# An antibody Fv against a Pseudomonas transcriptional regulator

The target is a transcriptional regulator from Pseudomonas, possibly a single domain of it: MNRALQVCGNNQSELARRCGVKQPHVWKWLKAGRVPTERVLAVSRASGGTVLPHELRPDLSDIFPAPLVGIASAA

The starting Fv, with each chain numbered sequentially: VH: EVKLVESGEGLVKPGGSLKLSCAASGFTFGDYHMSWVRQTPEKRLDWVAYINNFGNVIYYADTVKGRFTISRDNARNTLYLQMSSLKSEDTAMYYCTRIEIGPYELAMDVWGTGTTVTVSS VL: DIVMTQSQKFMSTSVGDRVSVTCKASQNIYDFLAWYQQKSGQSPKVVIYSASYRYSGVPDRFTGSGSGTDFTLTISNVQSEDLAEYFCHQLFGRSWTFGGGTKLEIK

Predicted starting complex, target first:
């Protein structure tokens, strides 16, 4: 979440707009420390693809597996 | 009309330097993430560098890391690519690209006209 | 890096035909894929984003499909102006890569 927000200039309203939601949703995700399952790809896309789905929800590895090779996995 | 126009073409020797510029018009430049992409003489497309709309997040292709610097000036609607330690493999047409990001959108939706860099002894 | 493979470098077809350009990713990229068209002497232009969505102004005869690793750009009712090179492009992670291109010839 924090890197996706950073890509949006640390502006919660900007991240919300690029995800197609309102700013209070983004605030709730930041407070909870996780992105809802149905929003993971939208948040990843809002980061320009630079924050990967498995980085947003590492607990959901069945749905969002870590990449097999060499993608920027160095968090 | 949305336009991106690159400039700074040149013929340089290996080890030389060159700075490219990209002038943006017809849209709010500071709202868009930007990139440089090059097309080799063999017509292969190679992504070069990415910069987010505020300029605080930057990524480079491994082949240019440490040699090229992407930057932007949102007040002047301009994207830059400072190239140094140039190699013959850097010979290409360089495109400035605008990145469209939305709930379903992620692509380079506007490409510039291109500017040529030739690295030759 | 994620390798994007377009196995057909050249394809020949006739006006009115259906043609499919394929692209394979070396790993799961979900739907983080775009298709670009480049006509001779011109800059590339986006045709499809997010694997299956047509960019504004792109004719309905262009259809993108696939997800994960296998992607297809299908052109139905091919027109002479569709003569171009077509590139797939992954936007997944911090190192973006293009396919090698497929040149479509009309004849």
């Amino acid at each position: 979440m924090n890197r996706a927000l950073q890509v949006c200039g640390n502006n919660q309203s900007e991240l919300a707009r690029r995800c197609g939601v309102k700013q209070p949703h983004v605030w709730k995700w930041l407070k909870a420390g996780r992105v809802p399952t149905e929003r993971v790809l939208a948040v990843s896309r809002a980061s320009g693809g630079t924050v990967l789905p498995h980085e947003l929800r590492p607990d959901l590895s069945d749905i969002f597996p870590a990449p097999l090779v060499g993608i920027a996995s160095a968090a | 009309e949305v336009k991106l126009v690159e400039s700074g073409e040149g013929l340089v020797k290996p080890g030389g330097s060159l700075k490219l510029s990209c002038a943006a018009s017809g849209f709010t430049f500071g709202d868009y993430h930007m990139s440089w992409v090059r097309q080799t003489p063999e017509k292969r497309l190679d992504w070069v560098a990415y910069i987010n709309n505020f300029g605080n997040v930057i990524y480079y292709a491994d082949t240019v890391k440490g040699r090229f610097t992407i930057s932007r000036d949102n007040a002047r609607n301009t994207l830059y690519l400072q190239m140094s330690s140039l190699k013959s493999e850097d010979t290409a047409m360089y495109y400035c690209t605008r990145i469209e990001i939305g709930p379903y959108e992620l692509a380079m939706d506007v490409w510039g006209t291109g500017t040529t860099v030739t690295v030759s002894s | 890096d994620i390798v994007m493979t377009q196995s057909q470098k050249f394809m020949s077809t006739s006006v009115g035909d259906r043609v499919s350009v394929t692209c394979k990713a070396s790993q799961n990229i979900y739907d983080f894929l775009a298709w670009y068209q480049q006509k001779s002497g011109q800059s590339p232009k986006v045709v499809i984003y997010s694997a299956s969505y047509r960019y504004s102004g792109v004719p309905d005869r262009f259809t993108g499909s696939g997800s994960g690793t296998d992607f297809t750009l299908t052109i139905s009712n091919v027109q002479s102006e569709d003569l171009a090179e077509y590139f797939c492009h992954q936007l997944f992670g911090r190192s973006w890569t293009f396919g090698g291109g497929t040149k479509l010839e009309i004849k």

Every structure and effect described here comes from prediction, and no binding was measured.

## Design 1: heavy-chain L106H and light-chain Y30W

Heavy-chain L106H, in CDR-H3, and light-chain Y30W, in CDR-L1, together give a predicted loss. One makes an aliphatic side chain polar, and the other enlarges an aromatic ring. Neither this design nor the starting Fv is placed reliably on the target, so contacts cannot explain the result. The starting Fv remains the template, the best design so far and the one to which new mutations are added.

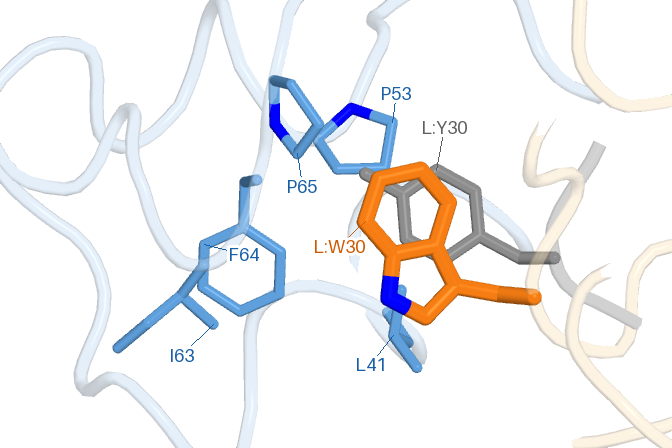
Light-chain Y30W near target L41, P53, F64 and P65, with the old side chain in gray, the new one in orange and target residues in blue. These views use one predicted model apiece and draw its polar contacts as dashes; some don't hold up in repeat predictions, and the text doesn't count them.

## Design 2: heavy-chain G102W and Y104E

Combining heavy-chain G102W and Y104E is computed to be unfavorable. The pair adds bulk and a negative charge to CDR-H3 and removes a flexible glycine. The binding mode is still uncertain, and the effects of the two mutations cannot be separated. Both are dropped.

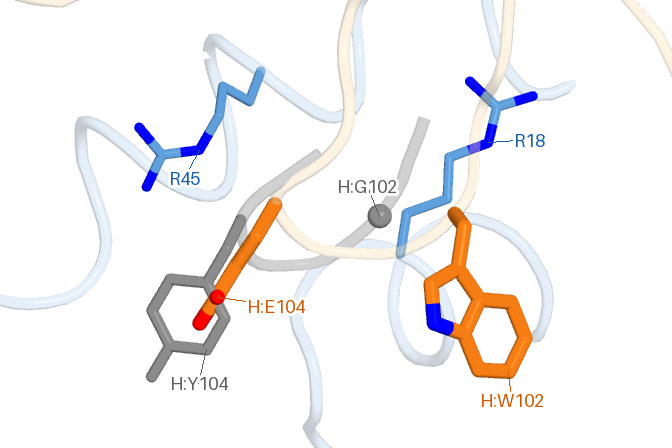
Heavy-chain G102W and Y104E, shown with target R18 and R45.

## Design 3: heavy-chain Y50R

With heavy-chain Y50R, in CDR-H2, the Fv comes out ahead in the prediction. The tyrosine-bearing template had no dependable placement, whereas the arginine now forms a hydrogen bond to the backbone of target G48. A long side chain ending in hydrogen-bond donors suits an exposed loop carbonyl, and this link may help fix the antibody's orientation. This design becomes the template.

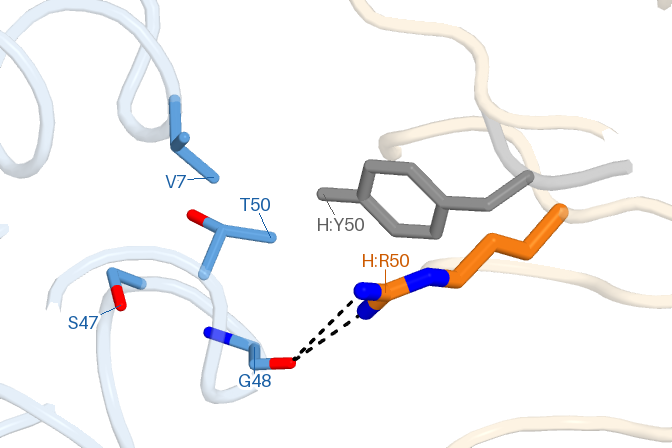
Heavy-chain Y50R beside target V7, S47, G48 and T50.

## Design 4: heavy-chain I101L

Heavy-chain I101L, in CDR-H3, ranks lower than the template. The isoleucine rests against target R18 and A46 while its backbone hydrogen-bonds to R18. Leucine gives up these interactions and meets target G48 instead. Other contacts also disappear: heavy-chain P103 with target G20, heavy-chain L106 with target G48, and light-chain F32 with target G49. Moving a single branch point seems to disturb how the whole loop sits, and isoleucine stays.

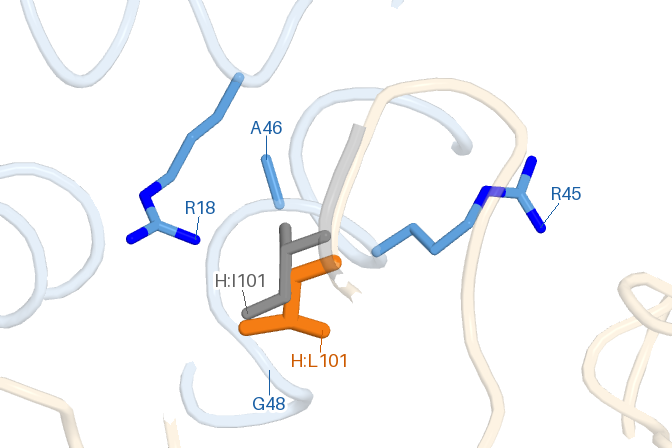
Heavy-chain I101L among target R18, R45, A46 and G48.

## Design 5: heavy-chain N53L and light-chain D31F

Pairing heavy-chain N53L with light-chain D31F produces a large predicted loss. In the template, the CDR-H2 asparagine only grazes target V7, E14 and R18, while the CDR-L1 aspartate forms a salt bridge with target R45. With both made hydrophobic, the complex can no longer be modelled with confidence. Removing the charged partner of R45 is a plausible cause, although neither mutation is tested alone. Neither is kept.

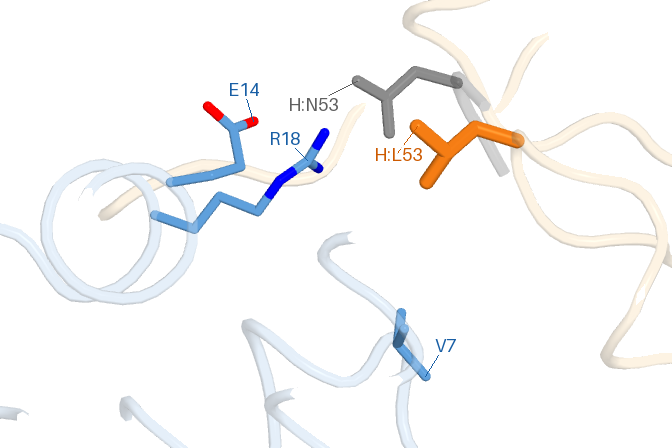
Heavy-chain N53L with target V7, E14 and R18.

## Design 6: heavy-chain Y104E

On its own, heavy-chain Y104E leaves predicted binding about the same. Glutamate might be expected to pair with target R45, but like the tyrosine it makes only glancing contact. Light-chain F32 loses its contact with target L41 at no evident net cost. A nearby opposite charge appears to offer little unless the geometry allows pairing. The template is unchanged.

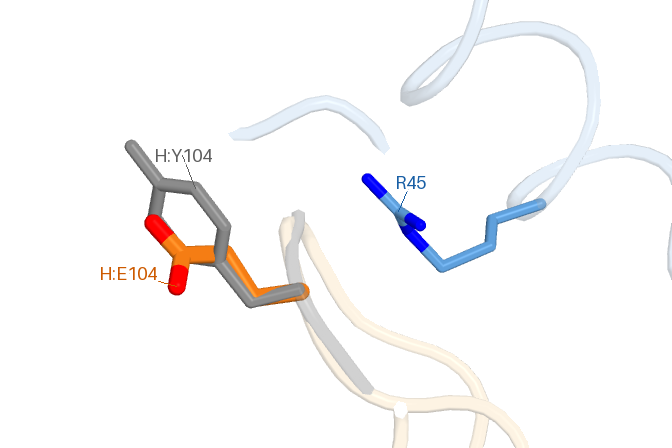
Heavy-chain Y104E next to target R45.

## Design 7: light-chain R94I

Light-chain R94I, in CDR-L3, is predicted to improve binding. The arginine lies against target T50 but brings its positive charge close to target R3. Isoleucine keeps the T50 contact, adds target A72 and S73, and forms a main-chain hydrogen bond with the backbone of A72. Light-chain Q27 also gains a hydrogen bond to the backbone of target L68.

The gain probably combines relief of repulsion with a better fit to the target's C-terminal tail. The mutation is carried forward.

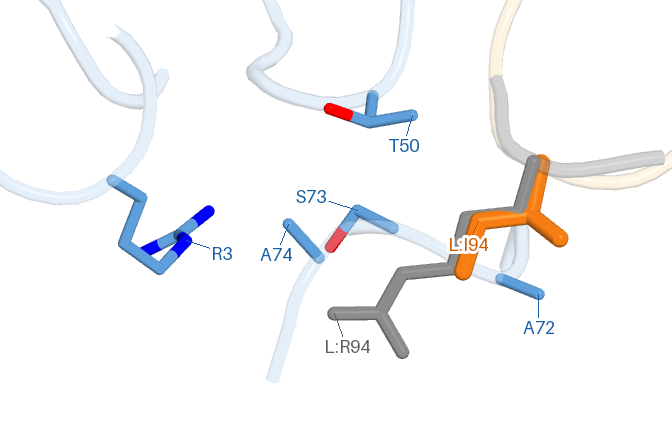
Light-chain R94I with target R3, T50, A72, S73 and A74.

## Design 8: heavy-chain V57I

The prediction is essentially indifferent to heavy-chain V57I. Valine at this CDR-H2 position sits against target V7, and the longer isoleucine only brushes target Q6 and V7. The added methylene group finds no snug site to fill, so the template retains valine.

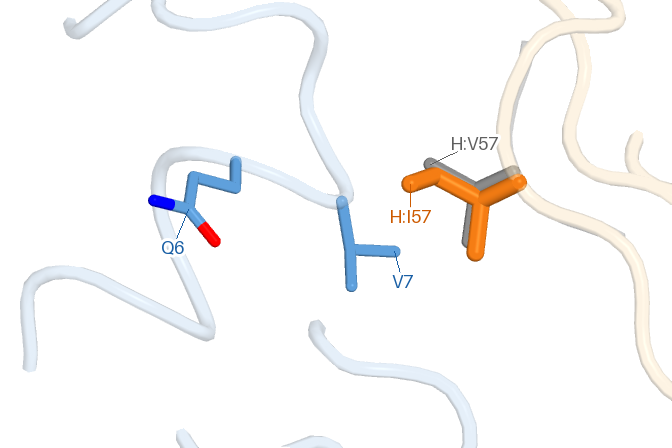
Heavy-chain V57I facing target Q6 and V7.

## Design 9: heavy-chain N52L

Heavy-chain N52L, also in CDR-H2, comes out behind in the prediction. The asparagine hydrogen-bonds to the backbone of target V7, whereas leucine can only lean against that residue. The hydrogen bonds from heavy-chain R50 to target G48 and from heavy-chain D31 to target R18 are lost too, as is the contact of heavy-chain V57 with target V7.

A new hydrogen bond between the heavy-chain I101 backbone and target R17 does not compensate. The amide seems to hold the surrounding interactions in register, and it is retained.

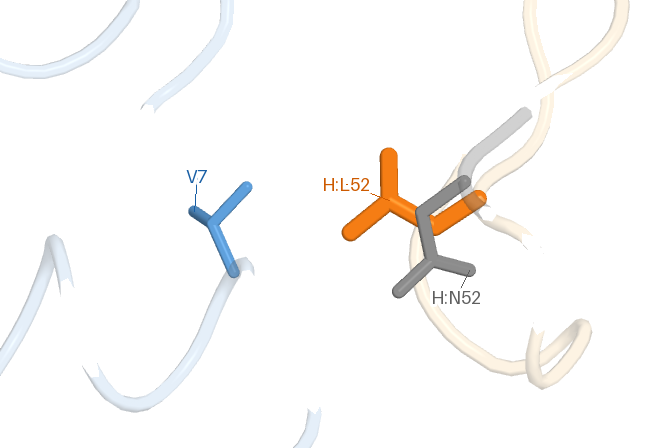
Heavy-chain N52L alongside target V7.

## Design 10: heavy-chain I101Y

Heavy-chain I101Y is computed to be strongly unfavorable. Tyrosine preserves the backbone hydrogen bond to target R18 and the contacts with target R18 and A46, and heavy-chain V57 even gains a contact with target Q6. These interactions do not account for the loss. Taken with the leucine result, it suggests a need for isoleucine's particular shape. The mutation is discarded.

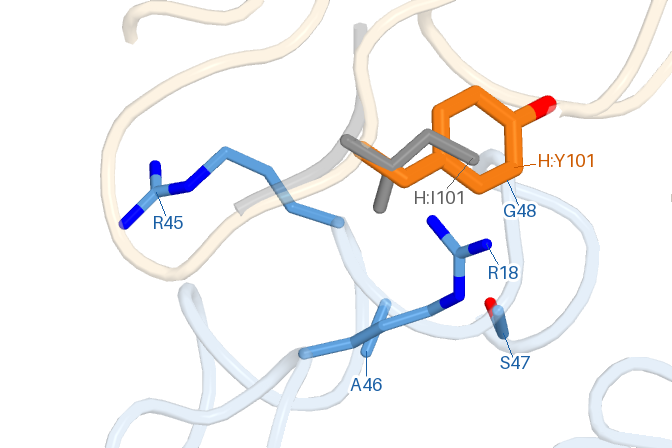
Heavy-chain I101Y amid target R18, R45, A46, S47 and G48.

## Design 11: heavy-chain N53S and L106F

Heavy-chain N53S and L106F together yield a predicted gain. In CDR-H2, the asparagine's slight contact with target E14 and R18 shrinks to a slight contact of serine with R18. In CDR-H3, phenylalanine keeps the leucine's contacts with target R45 and G48 and extends to G49. Heavy-chain I101 meanwhile exchanges target A46 for R45.

Glycines leave the backbone exposed, offering a surface that a flat ring can cover well. That could explain the gain, but the serine may also contribute. Both mutations enter the template.

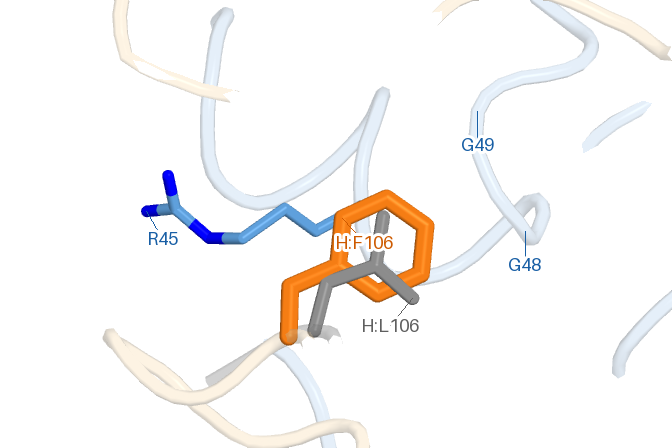
Heavy-chain L106F with target R45, G48 and G49.

## Design 12: heavy-chain I101L

Introduced into the updated template, heavy-chain I101L is again predicted to impair binding. This time leucine keeps the backbone hydrogen bond to target R18 and the contacts with target R18 and R45, and it adds A46. Over in CDR-H2, however, heavy-chain F54 parts from target E14. Reaching more residues locally need not mean a better overall fit, and isoleucine is kept.

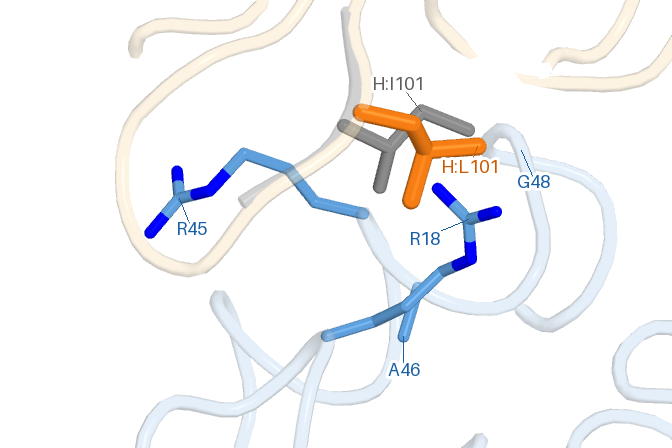
Heavy-chain I101L against target R18, R45, A46 and G48.

## Design 13: light-chain I94H

The design carrying light-chain I94H ranks far lower. Histidine still meets target T50 and adds a hydrogen bond to its backbone, but it loses the isoleucine's contacts with target A72 and S73 and the main-chain bond to A72. Light-chain I2 and F92 both separate from target I71, and heavy-chain I101 from target R45.

Like arginine before it, histidine fails to engage this part of the tail, which suggests a preference for a compact aliphatic group. Isoleucine remains in the template.

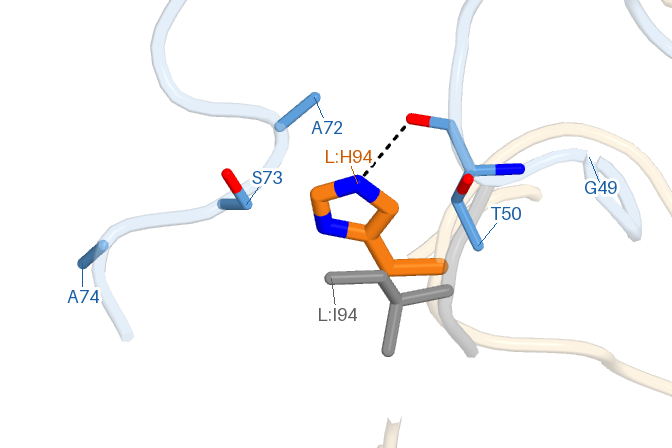
Light-chain I94H near target G49, T50, A72, S73 and A74.

## Design 14: light-chain F92Y

Light-chain F92Y, in CDR-L3, brings a predicted loss. Both rings contact target L52, P53 and I71, so the partners alone do not reveal the cause. The patch is nonpolar, and the added hydroxyl may crowd it or give up water without finding a hydrogen-bond partner. The mutation is not adopted.

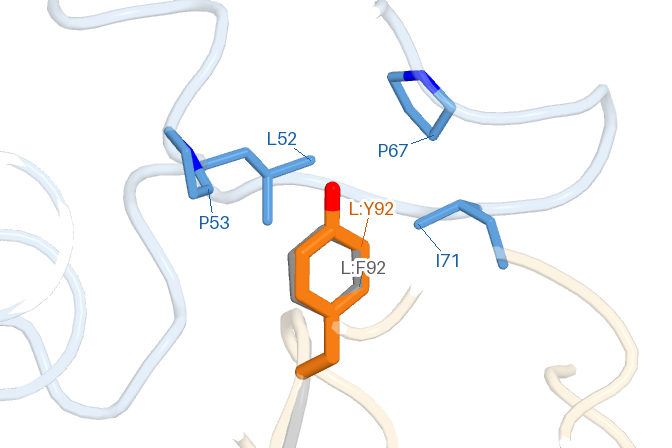
Light-chain F92Y beside target L52, P53, P67 and I71.

## Design 15: heavy-chain P103R

Heavy-chain P103R falls behind the template in the prediction. Arginine preserves the proline's contacts with target C19 and G20 and its backbone hydrogen bond to target R45, and it adds a main-chain bond with the backbone of target R18. It also places a positive charge near target R39, while heavy-chain I101 loses contact with R45. Repulsion and a less rigid CDR-H3 may outweigh the new bond. Proline stays.

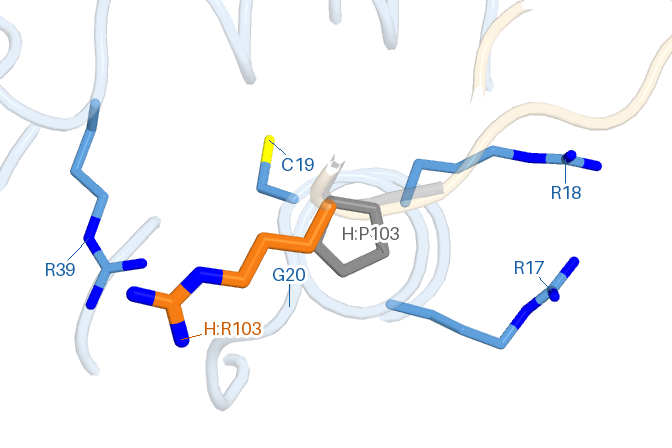
Heavy-chain P103R with target R17, R18, C19, G20 and R39.

## Design 16: light-chain F92L

Light-chain F92L is computed to be favorable. Leucine holds on to target L52 and I71 but no longer reaches P53, and light-chain Q27 gains a hydrogen bond to the backbone of target V69. At this position leucine ranks above phenylalanine, and phenylalanine above tyrosine. The order suggests that a smaller nonpolar side chain lets the tail settle more comfortably against the light chain. This design is the new template.

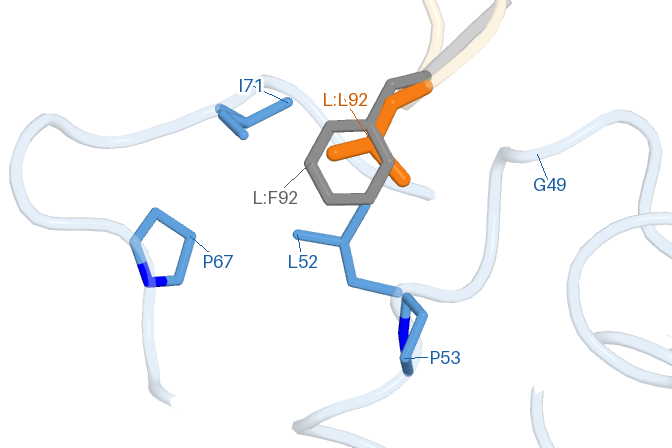
Light-chain F92L among target G49, L52, P53, P67 and I71.

## Design 17: heavy-chain G55A and I101L

Heavy-chain G55A combined with I101L is predicted to impair binding severely. Neither glycine nor alanine at the CDR-H2 position makes persistent contact with the target. The leucine keeps its interactions with target R18 but trades R45 for G48. Heavy-chain P103 gains contact with target R18, and light-chain Y30 loses its hydrogen bond to the backbone of target P65.

The loss agrees with the earlier I101L designs, but alanine could add to it by straining a turn that needs glycine. Both mutations are set aside.

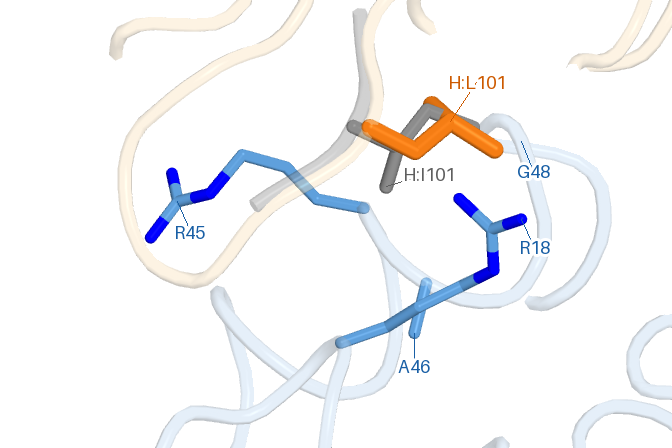
Heavy-chain I101L shown with target R18, R45, A46 and G48.

## The final design

Design 16 is the best overall, carrying heavy-chain Y50R, N53S and L106F and light-chain F92L and R94I. It ranks far higher than the starting Fv in the prediction, and its interface is modelled with moderate confidence.

Its sequence: VH: EVKLVESGEGLVKPGGSLKLSCAASGFTFGDYHMSWVRQTPEKRLDWVARINSFGNVIYYADTVKGRFTISRDNARNTLYLQMSSLKSEDTAMYYCTRIEIGPYEFAMDVWGTGTTVTVSS VL: DIVMTQSQKFMSTSVGDRVSVTCKASQNIYDFLAWYQQKSGQSPKVVIYSASYRYSGVPDRFTGSGSGTDFTLTISNVQSEDLAEYFCHQLLGISWTFGGGTKLEIK

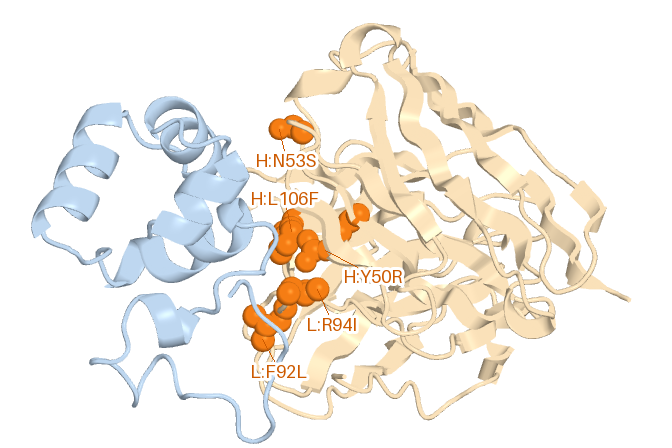
The final complex, with the target in pale blue, the Fv in pale orange and side chains that differ from the start as orange spheres.

## What this target wants from a binder

The predictions favor polar side chains that reach the target's backbone, notably heavy-chain R50 at target G48 and heavy-chain N52 at target V7. Beside them, heavy-chain F54 covers target C8, G9 and E14. In CDR-H3, shape appears decisive: β-branched heavy-chain I101 fits against target R18 and R45, and rigid heavy-chain P103 against target C19 and G20. Aromatic heavy-chain F106 spans target R45, G48 and G49, although its benefit is seen only together with N53S.

On the light chain, the predictions favor aliphatic groups at L92, against target L52 and I71, and at I94, against target T50, A72 and S73. Light-chain Q27 hydrogen-bonds to the same tail. The rings of light-chain Y30 and F32 lie around target L41, and acidic light-chain D31 pairs with target R45, though these roles rest mainly on modelled contacts.

The predictions disfavor positive charge near target R3 or R39, aromatic bulk at light-chain 92, histidine at light-chain 94, leucine in place of the amide at heavy-chain 52, and leucine or tyrosine at heavy-chain 101. The marginal contacts at heavy-chain 57 and 104 tolerate the mutations tried, but offer no predicted gain.